# Editing a minibinder against FecE

The surface covered by this 66-residue minibinder was a set of largely hydrophobic β-strands, bordered by helices and by loops bearing polar and charged side chains. It belongs to FecE, the ATP-binding protein of Fe(3+) dicitrate transport in Pseudomonas.

Target sequence: MQELVAAGFWGTRLTPQQRSERLHAVLEDWCLSGLEQRPLMALSGGELQRALLARMSLAEAPVLLLDEPHAALDEDGQALCWKHIHAWHDEGRTVVVVCHDLASVRQHTQQVVQIKSTGCRFGPSKELIRPQPHMQVA

Starting binder sequence: GFRIPLDSPDSIHIEYDEGEYVIIRVNPKTNTLEVTEPVKDREEAKRLLREYAKEAGPPKVRVLLK

Here is the predicted structure of the unmutated complex.
């Protein structure tokens, strides 16, 4: 498992000691301590998903694209994922998220791009994401 | 399509309709997030994805299909 996560160091300018310290910290942050030597095929779907997200934490990319990052996670894992998305934003990264849970998106993202056949809208999540899909809305 | 400047840190959700496909990429030359108009045909979406993957150059581009 830790080799999958360590692939996030590709192209970084960290020393081997810095990589070792950072790897240990990120595994702890993603609740992966004790799974370092676990074969990837032995990881649960949620454990594998957390490992892939931990790898993104190590990458020094200024923009992160997350396609339904919560799908394999339980409620605790989803909360952990949003916590790290906020931390990446606070570190100065842009995080782009595709997620079907509109209440969570409205709460946790600053802006939304709504892509519809009638046109595209861009603006604050709390202004553009409205509750209540009604069956009678035509 | 639609282009969003990446001049400052942001957190952005992409919402699109079920049964449609949208291709999303980061253009490192213009420092923009590029989003296509929705595509309903799965094979056309796959073709566009392959075209964008060829043009993207190195590693800061990801393309999403639903």
């Amino acid at each position: 498992m830790q080799e999958l996560v360590a692939a996030g160091f590709w192209g970084t300018r960290l020393t081997p000691q810095q990589r070792s310290e950072r790897l240990h910290a990120v595994l702890e942050d993603w609740c992966l301590s004790g799974l370092e030597q676990r074969p990837l095929m032995a990881l649960s779907g949620g454990e594998l998903q957390r490992a892939l997200l931990a790898r993104m934490s190590l990458a020094e990319a200024p923009v992160l694209l997350l396609d339904e990052p919560h799908a394999a996670l339980d409620e605790d894992g989803q909360a952990l994922c949003w916590k790290h998305i906020h931390a990446w934003h606070d570190e100065g990264r842009t995080v782009v998220v595709v997620c079907h849970d509109l209440a969570s998106v409205r709460q946790h993202t600053q802006q939304v791009v709504q892509i519809k056949s009638t046109g595209c809208r861009f603006g604050p999540s709390k202004e553009l994401i409205r509750p209540q899909p009604h069956m009678q809305v035509a | 399509g639609f282009r969003i400047p990446l001049d400052s840190p942001d957190s952005i959700h992409i919402e699109y309709d079920e049964g449609e496909y949208v291709i999303i990429r980061v253009n490192p030359k213009t420092n923009t997030l590029e989003v296509t108009e929705p595509v309903k045909d799965r094979e056309e979406a796959k073709r566009l994805l392959r075209e964008y993957a060829k043009e993207a150059g190195p590693p800061k581009v990801r393309v999403l299909l639903k």

Binding was never measured; every structure and outcome here is a computed prediction. Each mutant was compared with the parent sequence, meaning the best design up to that point.

## K66I

The binder received K66I, and predicted binding declined. Its terminal Lys66 had only grazed target Glu68, and the isoleucine mutant could not be placed reliably. A hydrophobic side chain may be a poor match for this acidic patch.

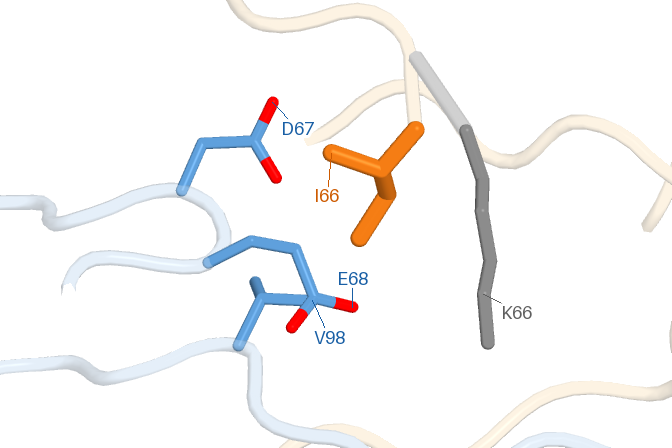
K66I, with the old side chain in gray, the new one in orange, and target Asp67, Glu68 and Val98 in blue. Each close-up shows one of several predicted models, with close polar atoms joined by dashes; only those that persist from model to model count as bonds in the text.

## Y16E

Y16E rendered the binder less potent in the prediction. Binder Tyr16, in a loop, had rested lightly against target Val98 and Ile115; with glutamate, the binding geometry became uncertain. A charge beside these nonpolar residues was probably unfavorable.

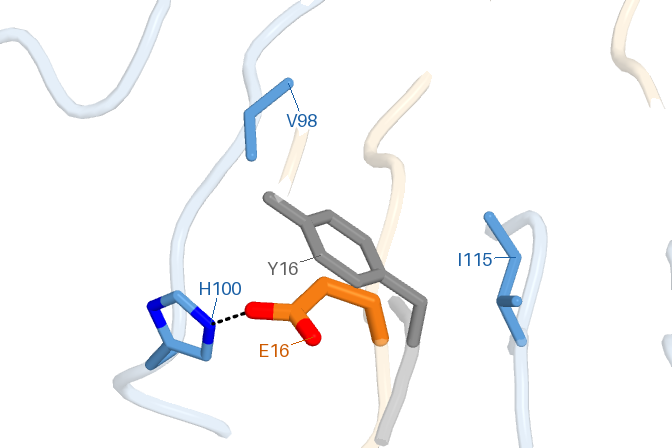
Y16E beside target Val98, His100 and Ile115.

## D10N

D10N was predicted to preserve affinity, and the parent sequence was retained. Like aspartate, Asn10 in the binder's second strand made backbone hydrogen bonds to target Thr94 and Val95 and also bonded to Gln111. The negative charge therefore seemed dispensable.

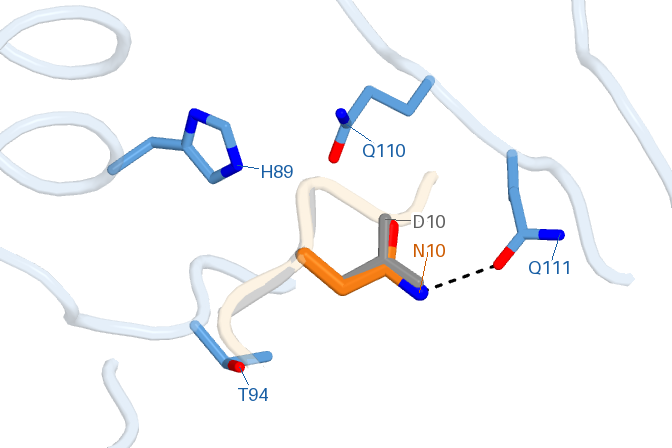
D10N near target His89, Thr94, Gln110 and Gln111.

## I12R

With I12R, modelled binding came out weaker than for the parent sequence. The backbone of binder Ile12 had paired with target Val95 and Val97, whereas the mutant had no dependable placement. A long, charged side chain may have disturbed this strand pairing.

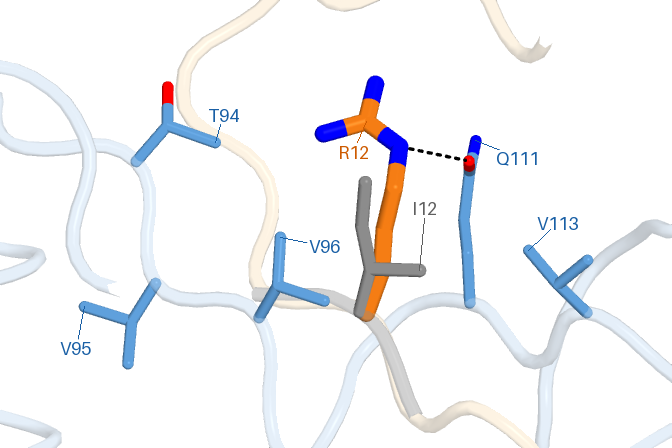
I12R among target Val95, Val96, Gln111 and Val113.

## Y16V

In the Y16V mutant, predicted binding was about as strong as in the parent sequence, which stayed unchanged. Binder Val16 packed against target Ile115, which tyrosine had only brushed. Taken with Y16E, this suggested that nonpolar character mattered more here than an aromatic ring.

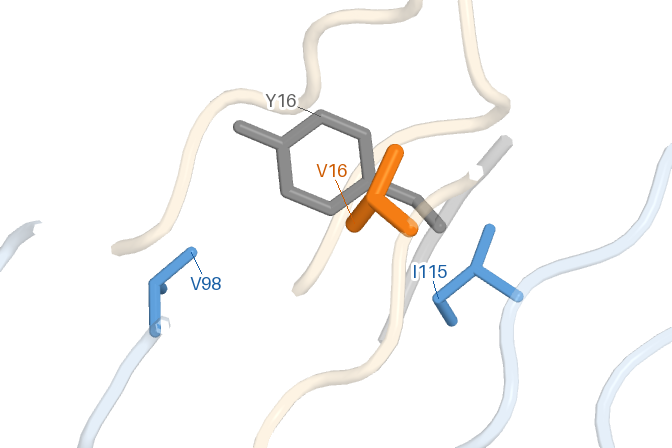
Y16V next to target Val98 and Ile115.

## E15F

E15F was introduced, and the computed outcome was a decline in binding. Binder Glu15, in the second strand, had paired with the backbone of target Val113 and Ile115, hydrogen-bonded to Gln114 and formed a salt bridge with Lys116. Phenylalanine can supply neither side-chain bond, which may explain why no convincing complex emerged.

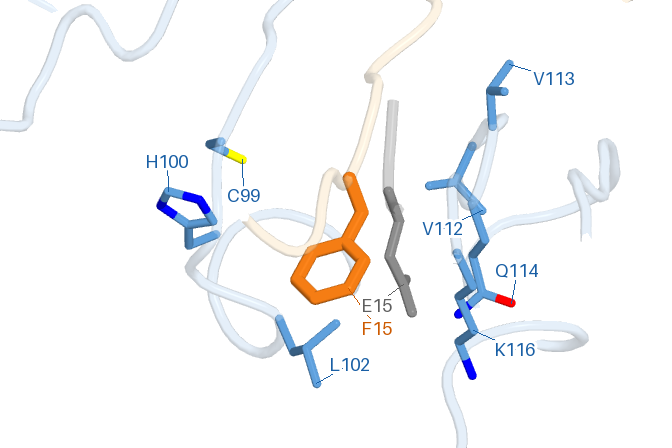
E15F near target His100, Leu102, Gln114 and Lys116.

## E15I

E15I made the binder far less potent in the model and left its position unresolved. Isoleucine generally suits strands, so the result again pointed to a need for the polar bonds between binder Glu15 and target Gln114 and Lys116.

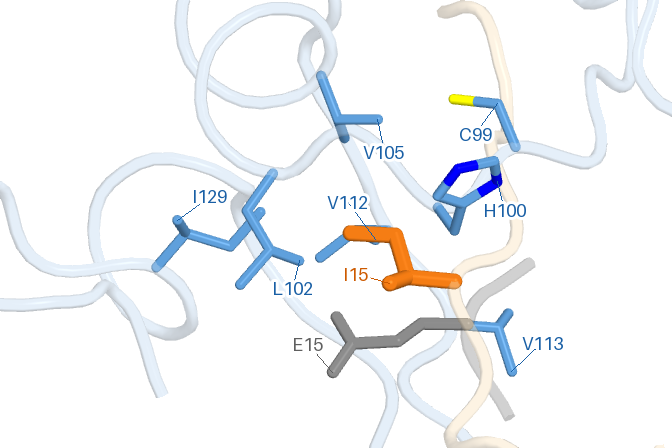
E15I near target Cys99, Leu102, Val105 and Val112.

## P9A

Compared with the parent sequence, P9A was predicted to reduce affinity. Binder Pro9 had lain against target Gly92, and the alanine mutant lacked a trustworthy fit. Proline's rigid ring may help shape the loop leading into the second strand.

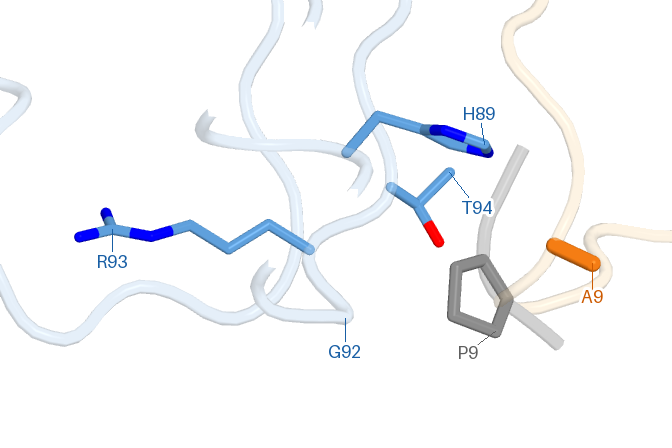
P9A beside target His89, Gly92, Arg93 and Thr94.

## L64V

With L64V, computed binding came out weaker. Leu64, in the binder's fifth strand, had packed against target Asp67 and Val98. The shorter valine may not reach as well, although the mutant's structure was too uncertain to tell.

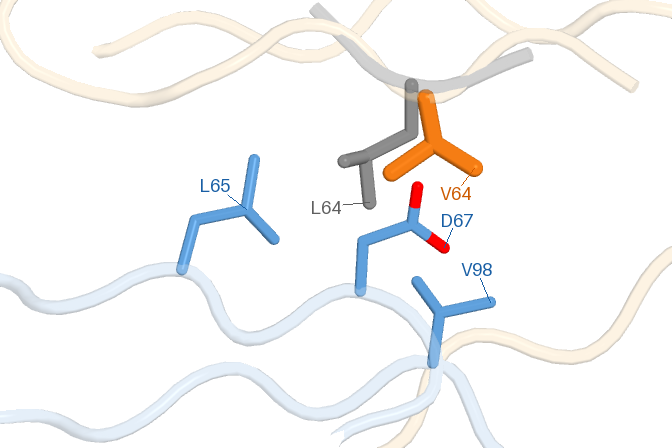
L64V facing target Leu65, Asp67 and Val98.

## R62I

In the R62I mutant, the predicted association was weaker than in the parent sequence. Binder Arg62, also in the fifth strand, had leaned on target Leu65, while isoleucine gave no clear binding mode. Arginine's long, flexible stem may offer packing that a branched side chain cannot reproduce.

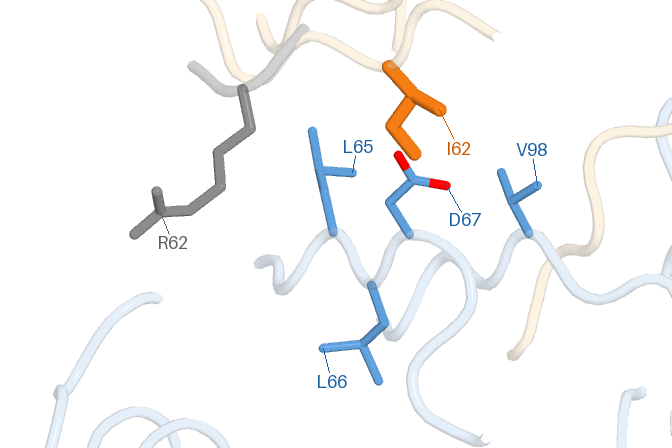
R62I laid onto the parent's pose, with target Leu65, Leu66, Asp67 and Val98.

## L6S

The edit L6S was made, and predicted binding fell sharply. Leu6, in a binder loop, had only skimmed target Val63 and Thr94, and the mutant could not be positioned with confidence. Such light contacts did not explain so large a loss.

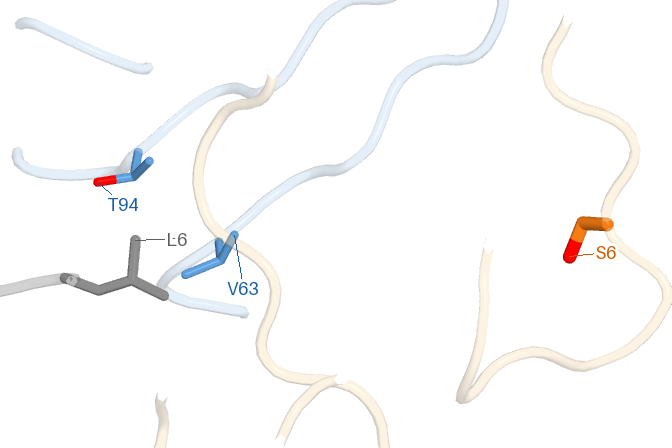
L6S superimposed on the parent's pose, near target Val63 and Thr94.

## S11I

S11I rendered the binder more potent in the prediction, and this mutant became the parent sequence. Binder Ser11, in the second strand, had touched target Thr109 and paired with the backbone of Gln110 and Gln111. Isoleucine kept those contacts and reached target Ile85, His86 and His89 on a neighboring helix.

The added packing apparently outweighed the loss of hydrogen bonds from the serine hydroxyl to target Gln110 and from binder Glu15 to target Gln114.

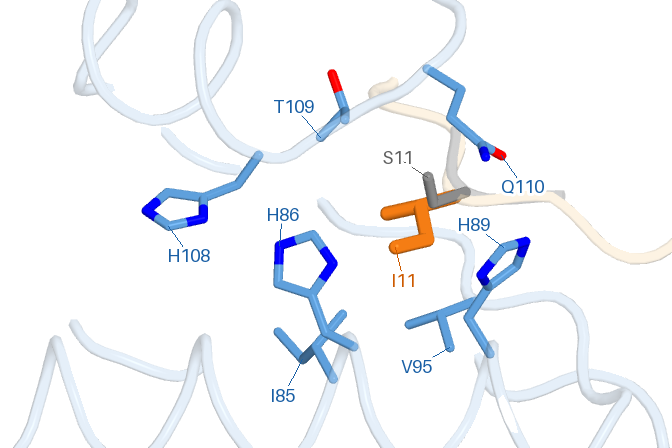
S11I with target Ile85, His86, His89 and Thr109.

## I12W

Compared with the new parent sequence, I12W was predicted to reduce affinity. Binder Trp12 kept the backbone pairing and added packing against target Val96, Gln111 and Val113. However, binder Ile14 lost its contact with target Val113, and binder Leu33 its contact with target Val96. The bulky ring may have gained its place by displacing its neighbors.

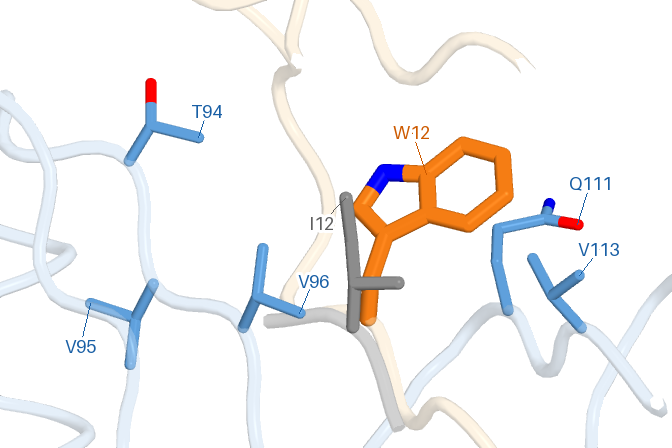
I12W among target Val95, Val96, Gln111 and Val113.

## D10G

With D10G, modelled binding came out weaker than for the parent sequence. Binder Gly10 still paired with target Val95, but lost the hydrogen bonds to Thr94 and Gln111 and the packing against Gln110 and Gln111. Since asparagine had been tolerated, the position seemed to need a polar side chain, charged or not.

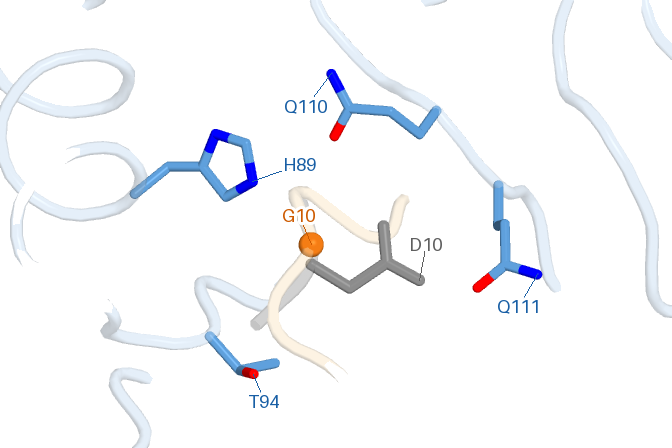
D10G near target Thr94, Gln110 and Gln111.

## P59D

In the P59D mutant, predicted binding was stronger, and the edit joined S11I in the parent sequence. Binder Pro59, in a loop, had made no consistent contact with the target, and aspartate only grazed target Leu65. The contacts did not account for the gain, though removing proline may have freed the loop before the fifth strand.

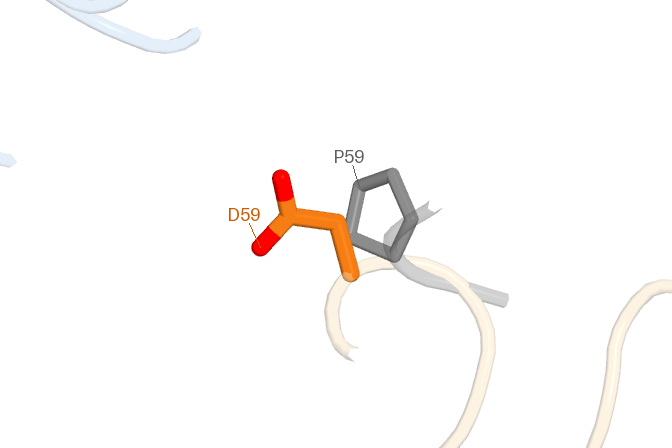
P59D, with no target residue close enough to be drawn.

## V63Q

The binder received V63Q, and the computed outcome was a steep decline in binding. Binder Val63, in the fifth strand, had lightly touched target Asp67. Glutamine packed against target Leu65 instead, while binder Val26 and Arg62 lost their contacts with that leucine. A polar amide may have unsettled this hydrophobic cluster.

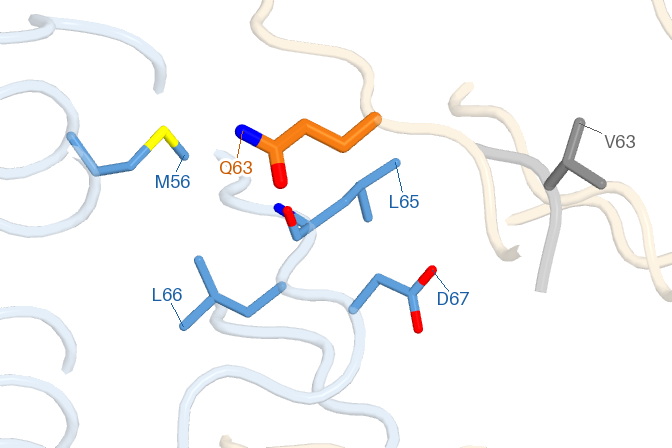
V63Q with the old binder laid onto the new pose, near target Met56, Leu65 and Asp67.

## K66N

K66N made the binder far more potent in the model and was carried forward. In this parent sequence, binder Lys66 had rested on target His100; asparagine instead hydrogen-bonded to the backbone of target Asp67 and Glu68. Elsewhere, binder Phe2 shifted from target Gly119 onto Val113, Arg121 and Phe122.

The short amide probably anchored the binder's end through bonds unavailable to an isoleucine side chain, although K66I had been tested in a different parent.

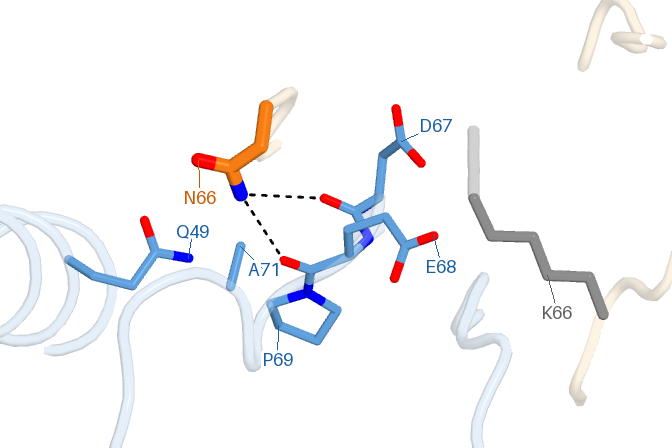
K66N with the old binder laid onto the new pose, near target Gln49, Asp67, Glu68 and Pro69.

## V63Q in the K66N background

Compared with the updated parent sequence, V63Q was predicted to reduce affinity greatly. Binder Val63 now packed against target Leu65, as did the glutamine replacing it, but binder Phe2 lost target Val113, Arg121 and Phe122. A large loss in both backgrounds suggested a preference for nonpolar, strand-favoring valine.

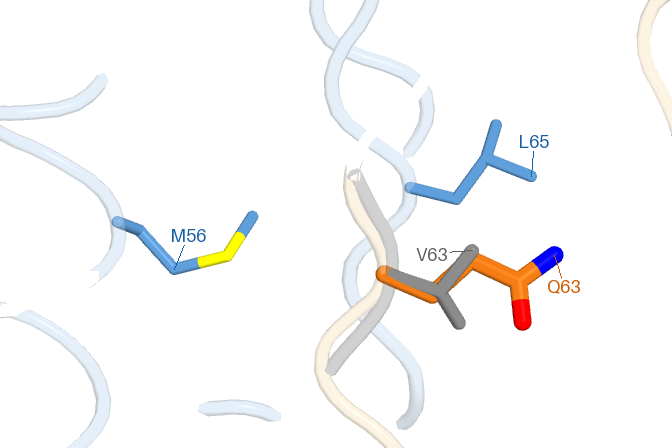
V63Q beside target Met56 and Leu65.

## S11I+P59D+K66N

The best design overall carried S11I+P59D+K66N. It ranked far above the start in predicted binding, and its interface was modelled with confidence.

Final binder sequence: GFRIPLDSPDIIHIEYDEGEYVIIRVNPKTNTLEVTEPVKDREEAKRLLREYAKEAGPDKVRVLLN

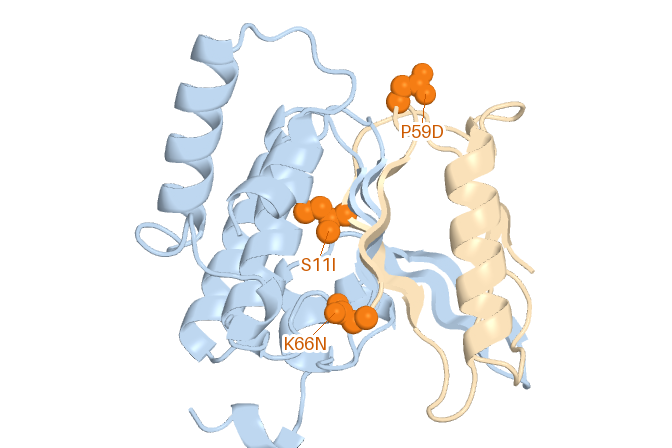
The whole final complex, with the target in pale blue, the binder in pale orange and the side chains of S11I+P59D+K66N as orange spheres.

## What FecE wanted from a binder

The predictions favored an interface built on backbone pairing. The binder's second strand bonded to target Val95 and Val97 and to the stretch from Gln110 to Ile115, while its fifth strand paired with target Val63, Leu65 and Asp67. Binder Phe2 and Ile4 added hydrophobic cover over target Val113 and Phe122.

In and around the binder's second strand, the favored residues were proline at 9, a small hydrogen-bonding side chain at 10, isoleucine at 11 to meet the target helix, isoleucine at 12, glutamate at 15 opposite target Lys116, and tyrosine or valine at 16. Toward the binder's end, they were aspartate at 59, arginine at 62, valine at 63, leucine at 64 and, with the largest predicted gain, asparagine at 66.

The predictions argued most strongly against serine at binder position 6, isoleucine at 15 and glutamine at 63. They also disfavored glycine at 10, bulky residues at 12 and a negative charge at 16. Added hydrophobicity helped modelled binding at 11, where the side chain found a helix to pack against, but hurt it at 15 and 66, where the target offered polar partners.